The target is a DUF7673 domain-containing protein from Pseudomonas.

Target sequence: MAKGVKPAPLREIDIDDDVLSCLNQLVAAAISGTQSAEPVAAFLMAWHDAERHGGFDFSELPRMQPAARQAAVKLFGWLSENPVTPGDLGLDIIFQAIGTRWAY

Starting binder sequence: MREETEEERERRRERRREVAELVVDGLDEEEIAEVLRMSDEEMRAFYLFLKIIPDNKEAIKEYLEERRRQ

Modelled complex:
Amino acid sequence: MAKGVKPAPLREIDIDDDVLSCLNQLVAAAISGTQSAEPVAAFLMAWHDAERHGGFDFSELPRMQPAARQAAVKLFGWLSENPVTPGDLGLDIIFQAIGTRWAY
Amino acid sequence: MREETEEERERRRERRREVAELVVDGLDEEEIAEVLRMSDEEMRAFYLFLKIIPDNKEAIKEYLEERRRQ
């Protein structure tokens, strides 16, 4: 894809196993088919592209299971120290798939 | 961009080996060839996807389908 020359390749950032586990838990919740799935998917999509998908509504937190809330807090904390988007990590394809398939 | 260390090169090789192990039983020959043709950056992203996704072969096929649309 040559449309618009991209800047230098994304920096490789080490992601702690704890953060990867949190991401795995959040993705699992987002595709679980439970009522928790919608607010978790919204949280992930706001991180991916809030301009397109809207921001995350904090009033949705009570709909999330405690473990999902804890995983979201851990991820947010990690992002406060590592301010990247999924696109900065090369994860655009994954998050596009989440937005079209896993938000149920 | 600085020159890559031997440790970084070893990590890239191990990443490709682990990805092959994770997908070999779920993909057909054409899909496996597509994975093998991935650049190192694409492979890193696919590796992260495999670590994040719940074990779901259908999601892997959708990932590859979406990649082809890009």

All structures and effects described here are computed, and none has been measured in an experiment.

## Trial 1: Tyr63 and Arg67

What do Y63Q and R67N, both in the binder's fourth helix, do to the starting design? They are predicted to impair binding. An aromatic ring and a positive charge give way to amides, but neither design has a reliable placement on the target, so contacts cannot explain the decline. The starting design remains the parent sequence, the best so far and the basis for the next trial.

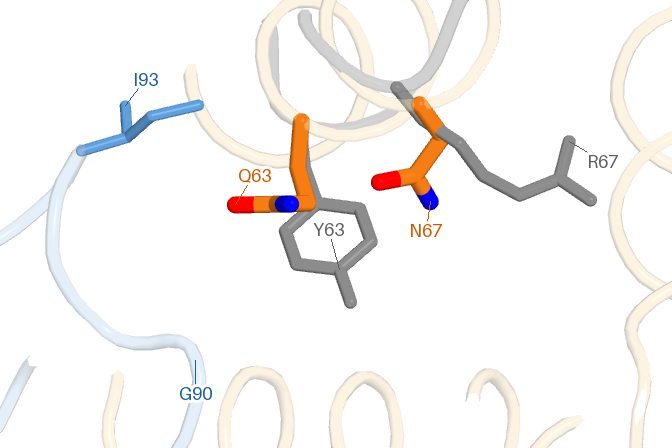
Y63Q and R67N near the target's Gly90 and Ile93, with the old binder laid onto the new pose; old side chains are gray, new ones orange and target residues blue. Dashes in these pictures mark polar contacts in a single prediction; the discussion ignores those that don't recur across predictions.

## Trial 2: Arg11 and Glu58

How does the binder respond to R11P in helix 1 and E58D in helix 4? Predicted binding is about the same. Proline tends to disturb a helix, and aspartate shortens an acidic side chain, but the pose stays uncertain and neither is kept.

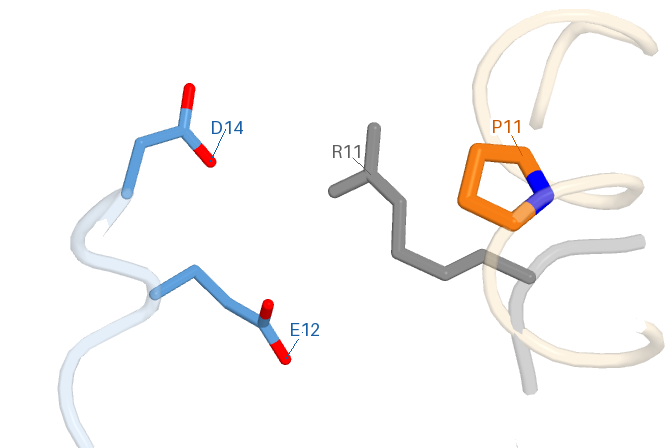
R11P with the target's Glu12 and Asp14.

## Trial 3: Glu41, Phe49 and Ile52

What if helix 3 takes E41M, F49I and I52H together? The predicted effect is negative, and the parent sequence stands. The binder loses a charge and a phenyl ring and gains a polar imidazole. With no dependable pose, the cause is unclear.

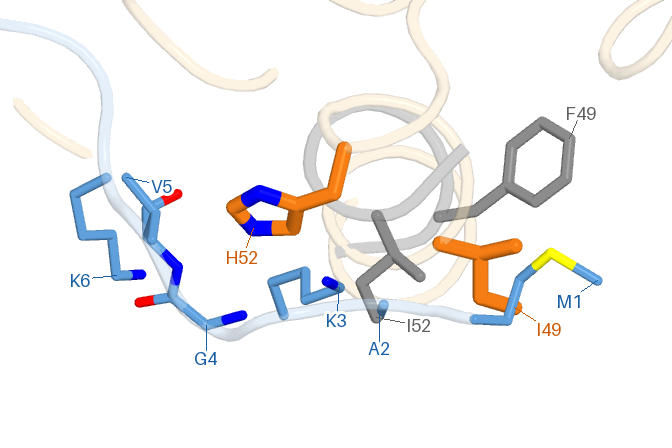
I52H and F49I beside the target's Met1 through Lys6, with the old binder laid onto the new pose.

## Trial 4: Glu62 and Glu66

Do E62D and E66S, a turn apart in helix 4, make a difference? The predicted effect is neutral. Both side chains get shorter while staying polar, and the binder still has no settled position. Neither substitution carries forward.

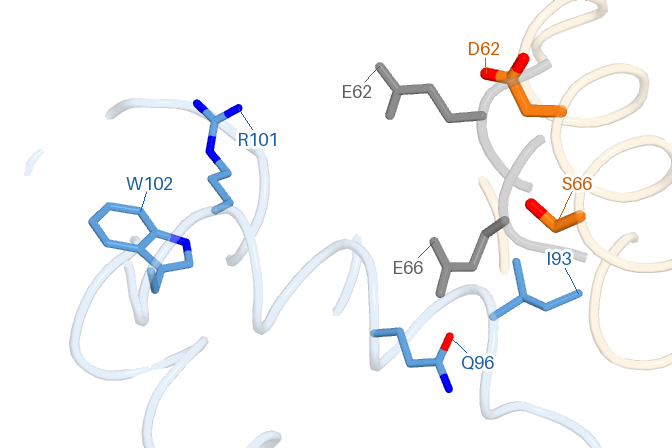
E66S and E62D with the target's Ile93, Gln96, Arg101 and Trp102.

## Trial 5: Glu41 and Ile52

What comes of placing aromatic rings in helix 3 through E41F and I52Y? The pair is predicted to weaken binding and is dropped. As in trial 3, binder positions 41 and 52 change together, and the poses are too uncertain to show which matters.

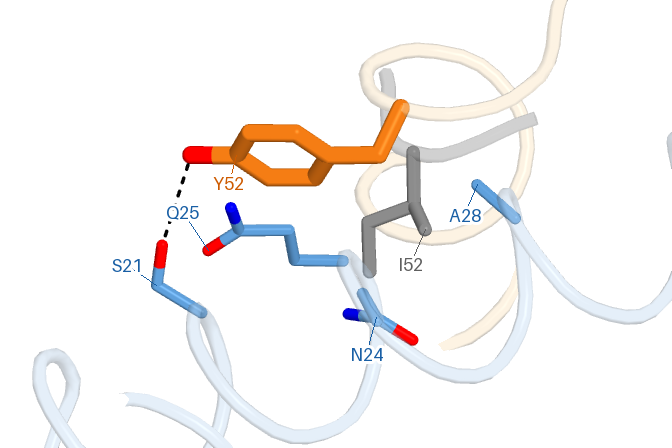
I52Y near the target's Ser21, Asn24, Gln25 and Ala28, with the old binder laid onto the new pose.

## Trial 6: Ala59 and Glu66

Where do A59V and E66A leave the design? Predicted binding is essentially unchanged. Helix 4 gains a branched side chain and loses a charge without finding a definite site, so the parent sequence stays.

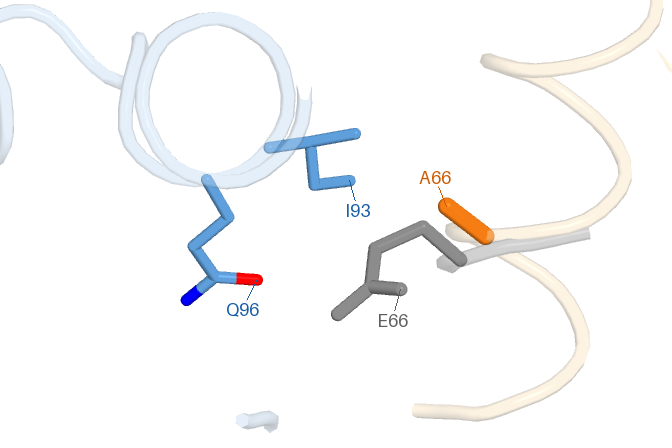
E66A with the target's Ile93 and Gln96.

## Trial 7: Phe49, Ile52 and Tyr63

How do F49L and I52N in helix 3 fare alongside Y63F in helix 4? This variant is less likely to bind, by the model, and is set aside. Binder positions 49 and 63 end up nonpolar while 52 turns polar, and again there are no trustworthy contacts to consult.

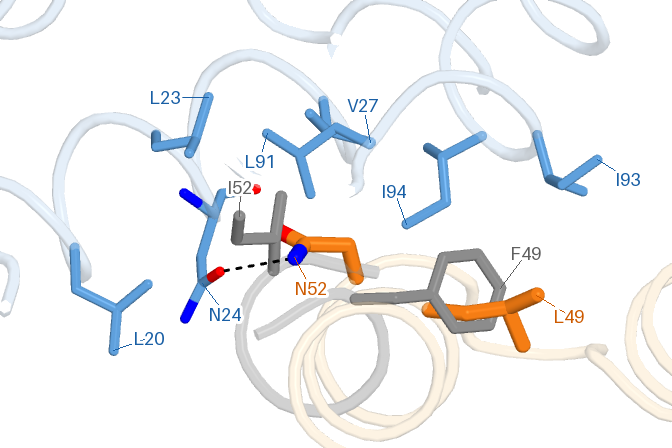
I52N and F49L among target residues including Leu23, Asn24, Leu91 and Ile94.

## Trial 8: Phe49 and Tyr63

And F49L with Y63F, leaving the binder's Ile52 alone? Predicted binding is about level with the parent sequence, which is retained. The pose is still unresolved, but this variant differs from the previous one only at position 52, which points to I52N as the source of that loss. Histidine and tyrosine there also accompanied declines, suggesting a preference for an aliphatic side chain.

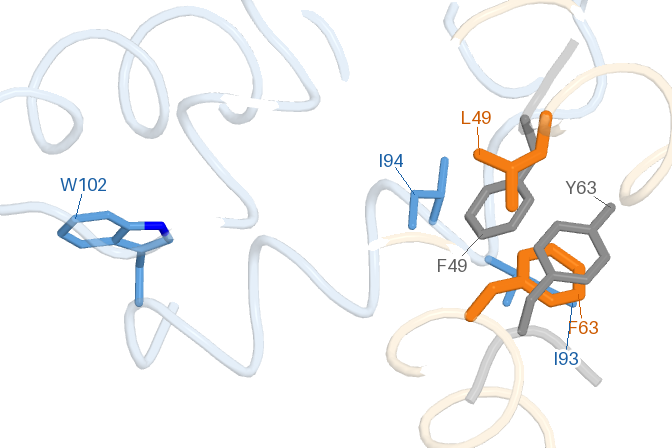
Y63F and F49L with the target's Ile93, Ile94 and Trp102.

## Trial 9: Leu48 and Glu62

What happens with L48P in helix 3 and E62L in helix 4? They are predicted to improve binding greatly, and both enter the parent sequence. The binder now has a well-defined pose. Its Leu62 lies against the target's Ile31, Ile94, Ala97 and Arg101, while its Pro48 rests on the target's Leu10.

That patch around position 62 is mostly hydrophobic, so leucine plausibly fits where a charged glutamate, or the aspartate of trial 4, would be costly to bury. Proline may also reshape helix 3, and the two contributions cannot be separated.

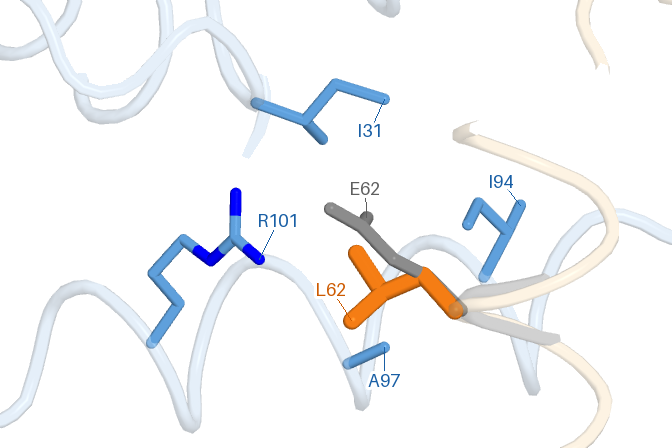
E62L with the target's Ile31, Ile94, Ala97 and Arg101, with the old binder laid onto the new pose.

## Trial 10: Glu66 and Arg67

What follows from reversing neighbouring charges in helix 4 with E66K and R67E? The predicted effect is strongly negative, and both are discarded. In the parent sequence, Glu66 lies across the target's Ile93, Gln96 and Ala97, and Arg67 grazes the target's Ile93. The variant has no reliable pose. This end of the helix may be sensitive to charge placement, though either substitution could be responsible.

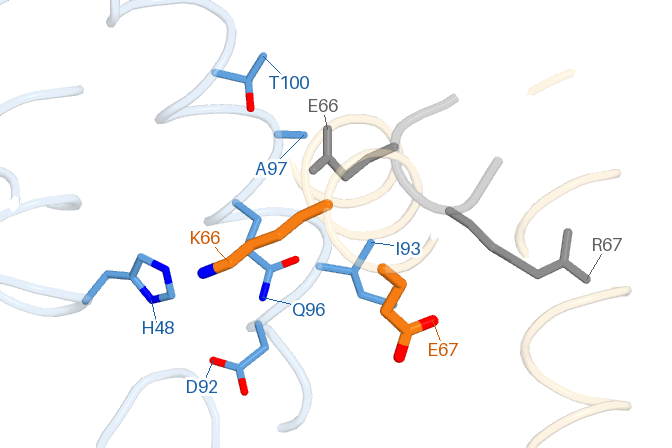
E66K and R67E near target residues including Asp92, Ile93 and Gln96, with the variant laid onto the earlier design's pose.

## Trial 11: Phe49 and Tyr63

What is the effect of F49R in helix 3 with Y63D in helix 4? They are predicted to weaken binding severely, so the parent sequence holds. The binder's Phe49 had covered the target's Leu91 and Ile94, and its Tyr63 the target's Ile93. With both rings replaced, the defined pose disappears, probably because charged groups make poor partners for these hydrocarbon side chains.

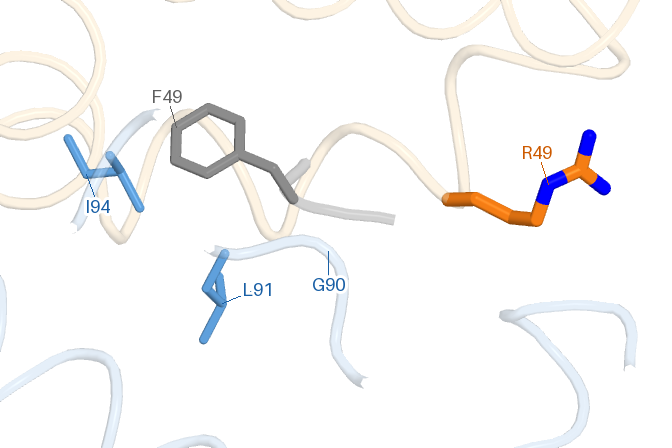
F49R by the target's Gly90, Leu91 and Ile94, with the variant laid onto the earlier design's pose.

## Trial 12: Glu58 and Glu66

How does E66K do when its partner in helix 4 is E58D? The binder is much less likely to bind, by the model, and neither is kept. Its Lys66 retains the glutamate's contacts and adds a hydrogen bond to the target's Thr100. However, the shorter Asp58 only brushes the target's Ile31, on which Glu58 had packed, and the binder's Ile53 comes away from the target's Asn24.

Lost packing may contribute, though E66K is common to this setback and trial 10. An extra hydrogen bond does not guarantee a better design.

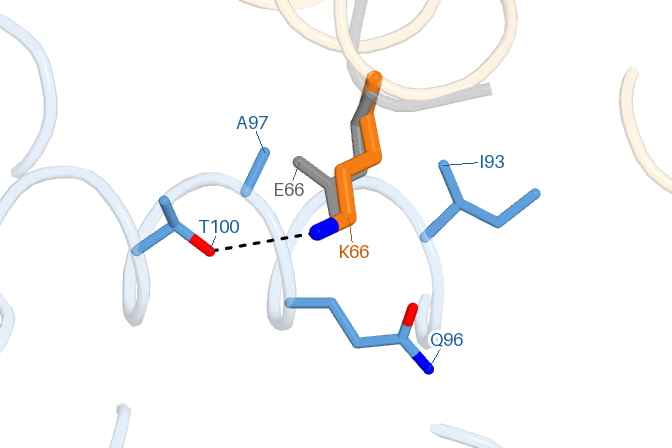
E66K with the target's Ile93, Gln96, Ala97 and Thr100.

## Trial 13: Gly26 and Ile53

What about G26L in helix 1 and I53A in helix 3? The pair is predicted to strengthen binding and joins the parent sequence. Binder position 26 makes no lasting target contact before or after. The binder's Ile53 had pressed on the target's Asn24 and Val27, whereas Ala53 just reaches Asn24, and the binder's Ile52 loses its contact with the target's Leu89.

The contacts therefore do not explain the gain. Leucine may steady helix 1 better than glycine, or alanine may relieve crowding.

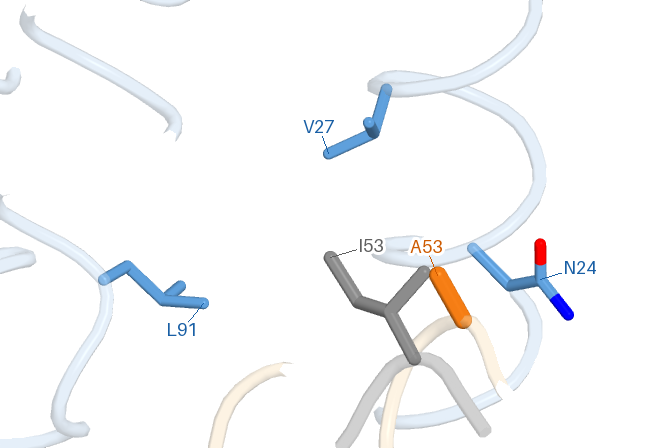
I53A with the target's Asn24, Val27 and Leu91.

## Trial 14: Ala53, Tyr63 and Glu66

What results from A53V in helix 3, with Y63L and E66S in helix 4? Together they are predicted to impair binding sharply, and none is kept. The binder's Tyr63 had lain on the target's Ile93 and Ile94, and its Glu66 on the target's Ile93, Gln96 and Ala97; now no dependable pose remains. Smaller side chains may leave that surface uncovered, while valine adds bulk where Ala53 approached the target's Asn24. No single cause is isolated.

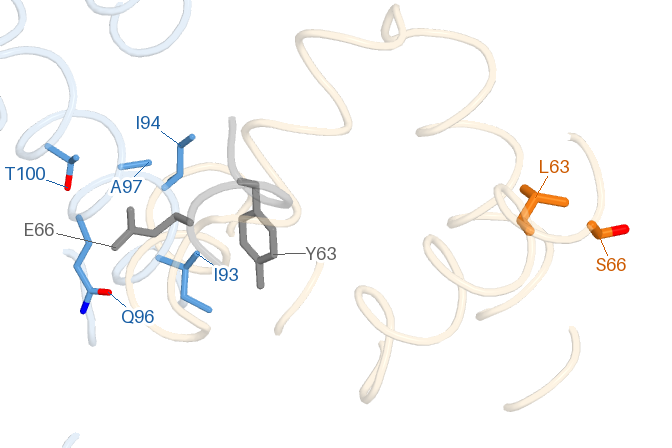
E66S and Y63L near the target's Ile93, Ile94, Gln96 and Ala97, with the variant laid onto the earlier design's pose.

## Trial 15: Ala59 and Glu66

How does helix 4 take A59Y and E66L? The predicted effect is large and negative, leaving the parent sequence in place. The binder's Ala59 had lightly touched the target's Val27, Ile31 and Ile94, a space that may be too tight for tyrosine. Leucine, for its part, lacks the polar tip Glu66 carried beside the target's Gln96. Either could explain why the pose becomes uncertain.

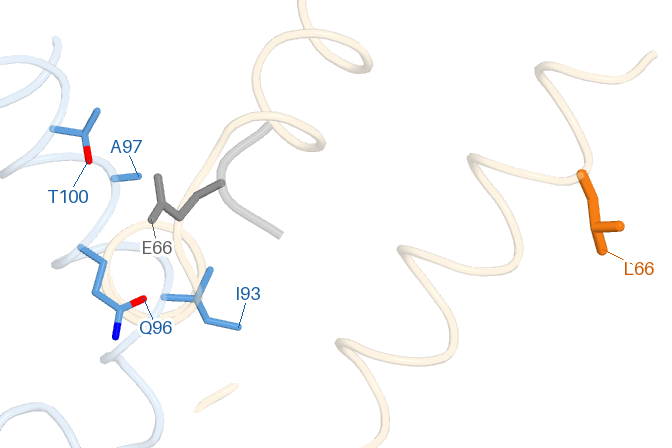
E66L by the target's Ile93, Gln96, Ala97 and Thr100, with the variant laid onto the earlier design's pose.

## Trial 16: Ala45, Pro54 and Arg67

What do A45V in helix 3, P54G in the following loop and R67F in helix 4 bring? They are predicted to improve binding, and all pass into the parent sequence. Glancing contacts become close packing for the binder's Val45 on the target's Gly90, and for its Phe67 on the target's Ile93. Gly54, like the proline before it, only skims the target's Asn24. The binder's Ala53 gains a backbone hydrogen bond to that asparagine, and its Pro48 settles on the target's Leu89.

Valine plausibly fills the room beside a glycine, phenylalanine suits an isoleucine partner, and a looser loop may help the backbone adjust. The credit belongs to the group.

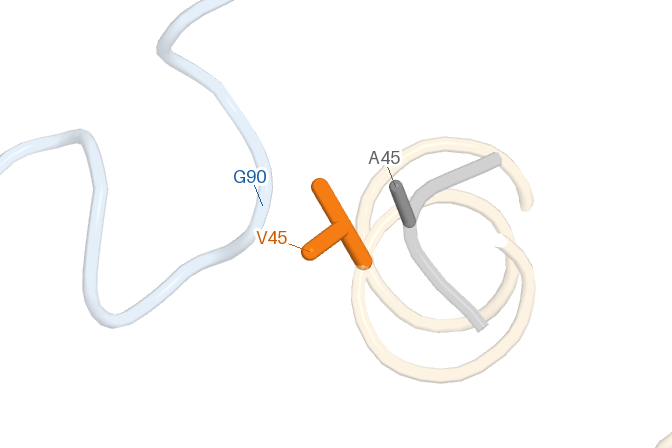
A45V with the target's Gly90.

## Trial 17: Arg44, Glu58 and Arg69

What changes with R44Y in helix 3, plus E58R and R69E in helix 4? Predicted binding stays about the same, and the parent sequence is retained. The binder's Tyr44 packs on the target's Leu10, which Arg44 scarcely reached, and its Pro48 does too. Its Arg58 keeps Glu58's packing on the target's Ile31, but trades a salt bridge with the target's Arg101 for a hydrogen bond to Ile31's backbone. Binder position 69 still has no persistent contact.

Elsewhere, the binder's Glu65 pairs with the target's Arg101 and its Glu66 hydrogen-bonds to the target's Gln96, while its Phe67 leaves the target's Ile93. Gains and losses appear to cancel.

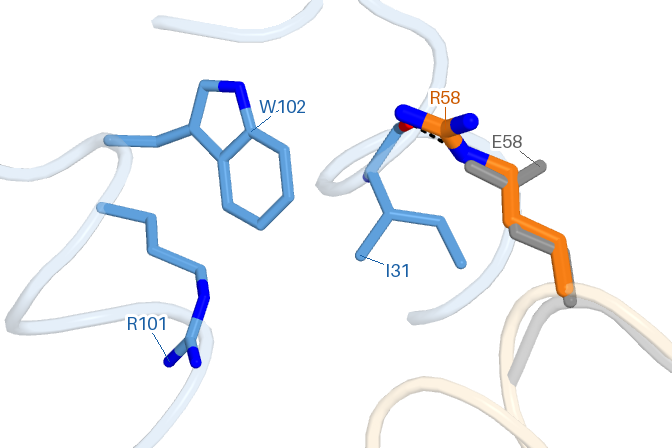
E58R with the target's Ile31, Arg101 and Trp102.

## What this target wants

The best design is that of trial 16, carrying G26L, A45V, L48P, I53A, P54G, E62L and R67F. It has a confidently modelled interface and is predicted to bind far better than the start.

Final binder sequence: MREETEEERERRRERRREVAELVVDLLDEEEIAEVLRMSDEEMRVFYPFLKIAGDNKEAIKLYLEEFRRQ

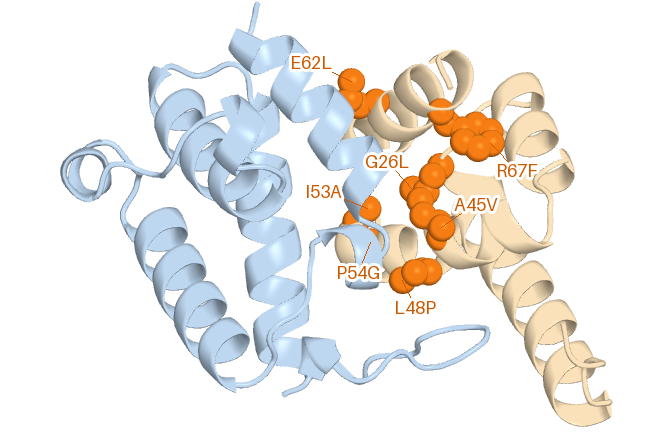
The final complex, with the target pale blue, the binder pale orange and side chains that differ from the start as orange spheres.

The predictions favor a hydrophobic face built from binder helices 3 and 4. In helix 4, that means an aliphatic Leu62 against the target's Ile31, Ile94 and Ala97, with aromatic Tyr63 and Phe67 over the target's Ile93. In helix 3, Val45 and Pro48 fit the target's Gly90 and Leu89, Phe49 covers its Ile94, and aliphatic Ile52 meets its Leu23 and Leu91.

Around this face they favor small residues at binder positions 53 and 59, and long polar side chains at 58 and 66. The binder's Glu58 reaches the target's Ile31 and Arg101, though arginine is tolerated there in combination, and its Glu66 spans the target's Ile93, Gln96 and Ala97. Backbone hydrogen bonds link binder positions 52 and 53 to the target's Asn24, while the binder's Arg11 pairs with the target's Glu12 and its Gln70 hydrogen-bonds to the target's Gln96.

The predictions argue against charges at binder positions 49, 62 and 63, polar groups at 52, a large ring at 59, and replacing Glu66 once the pose is established. Most of these lessons come from combined substitutions, so they apply more firmly to the pattern than to any one residue.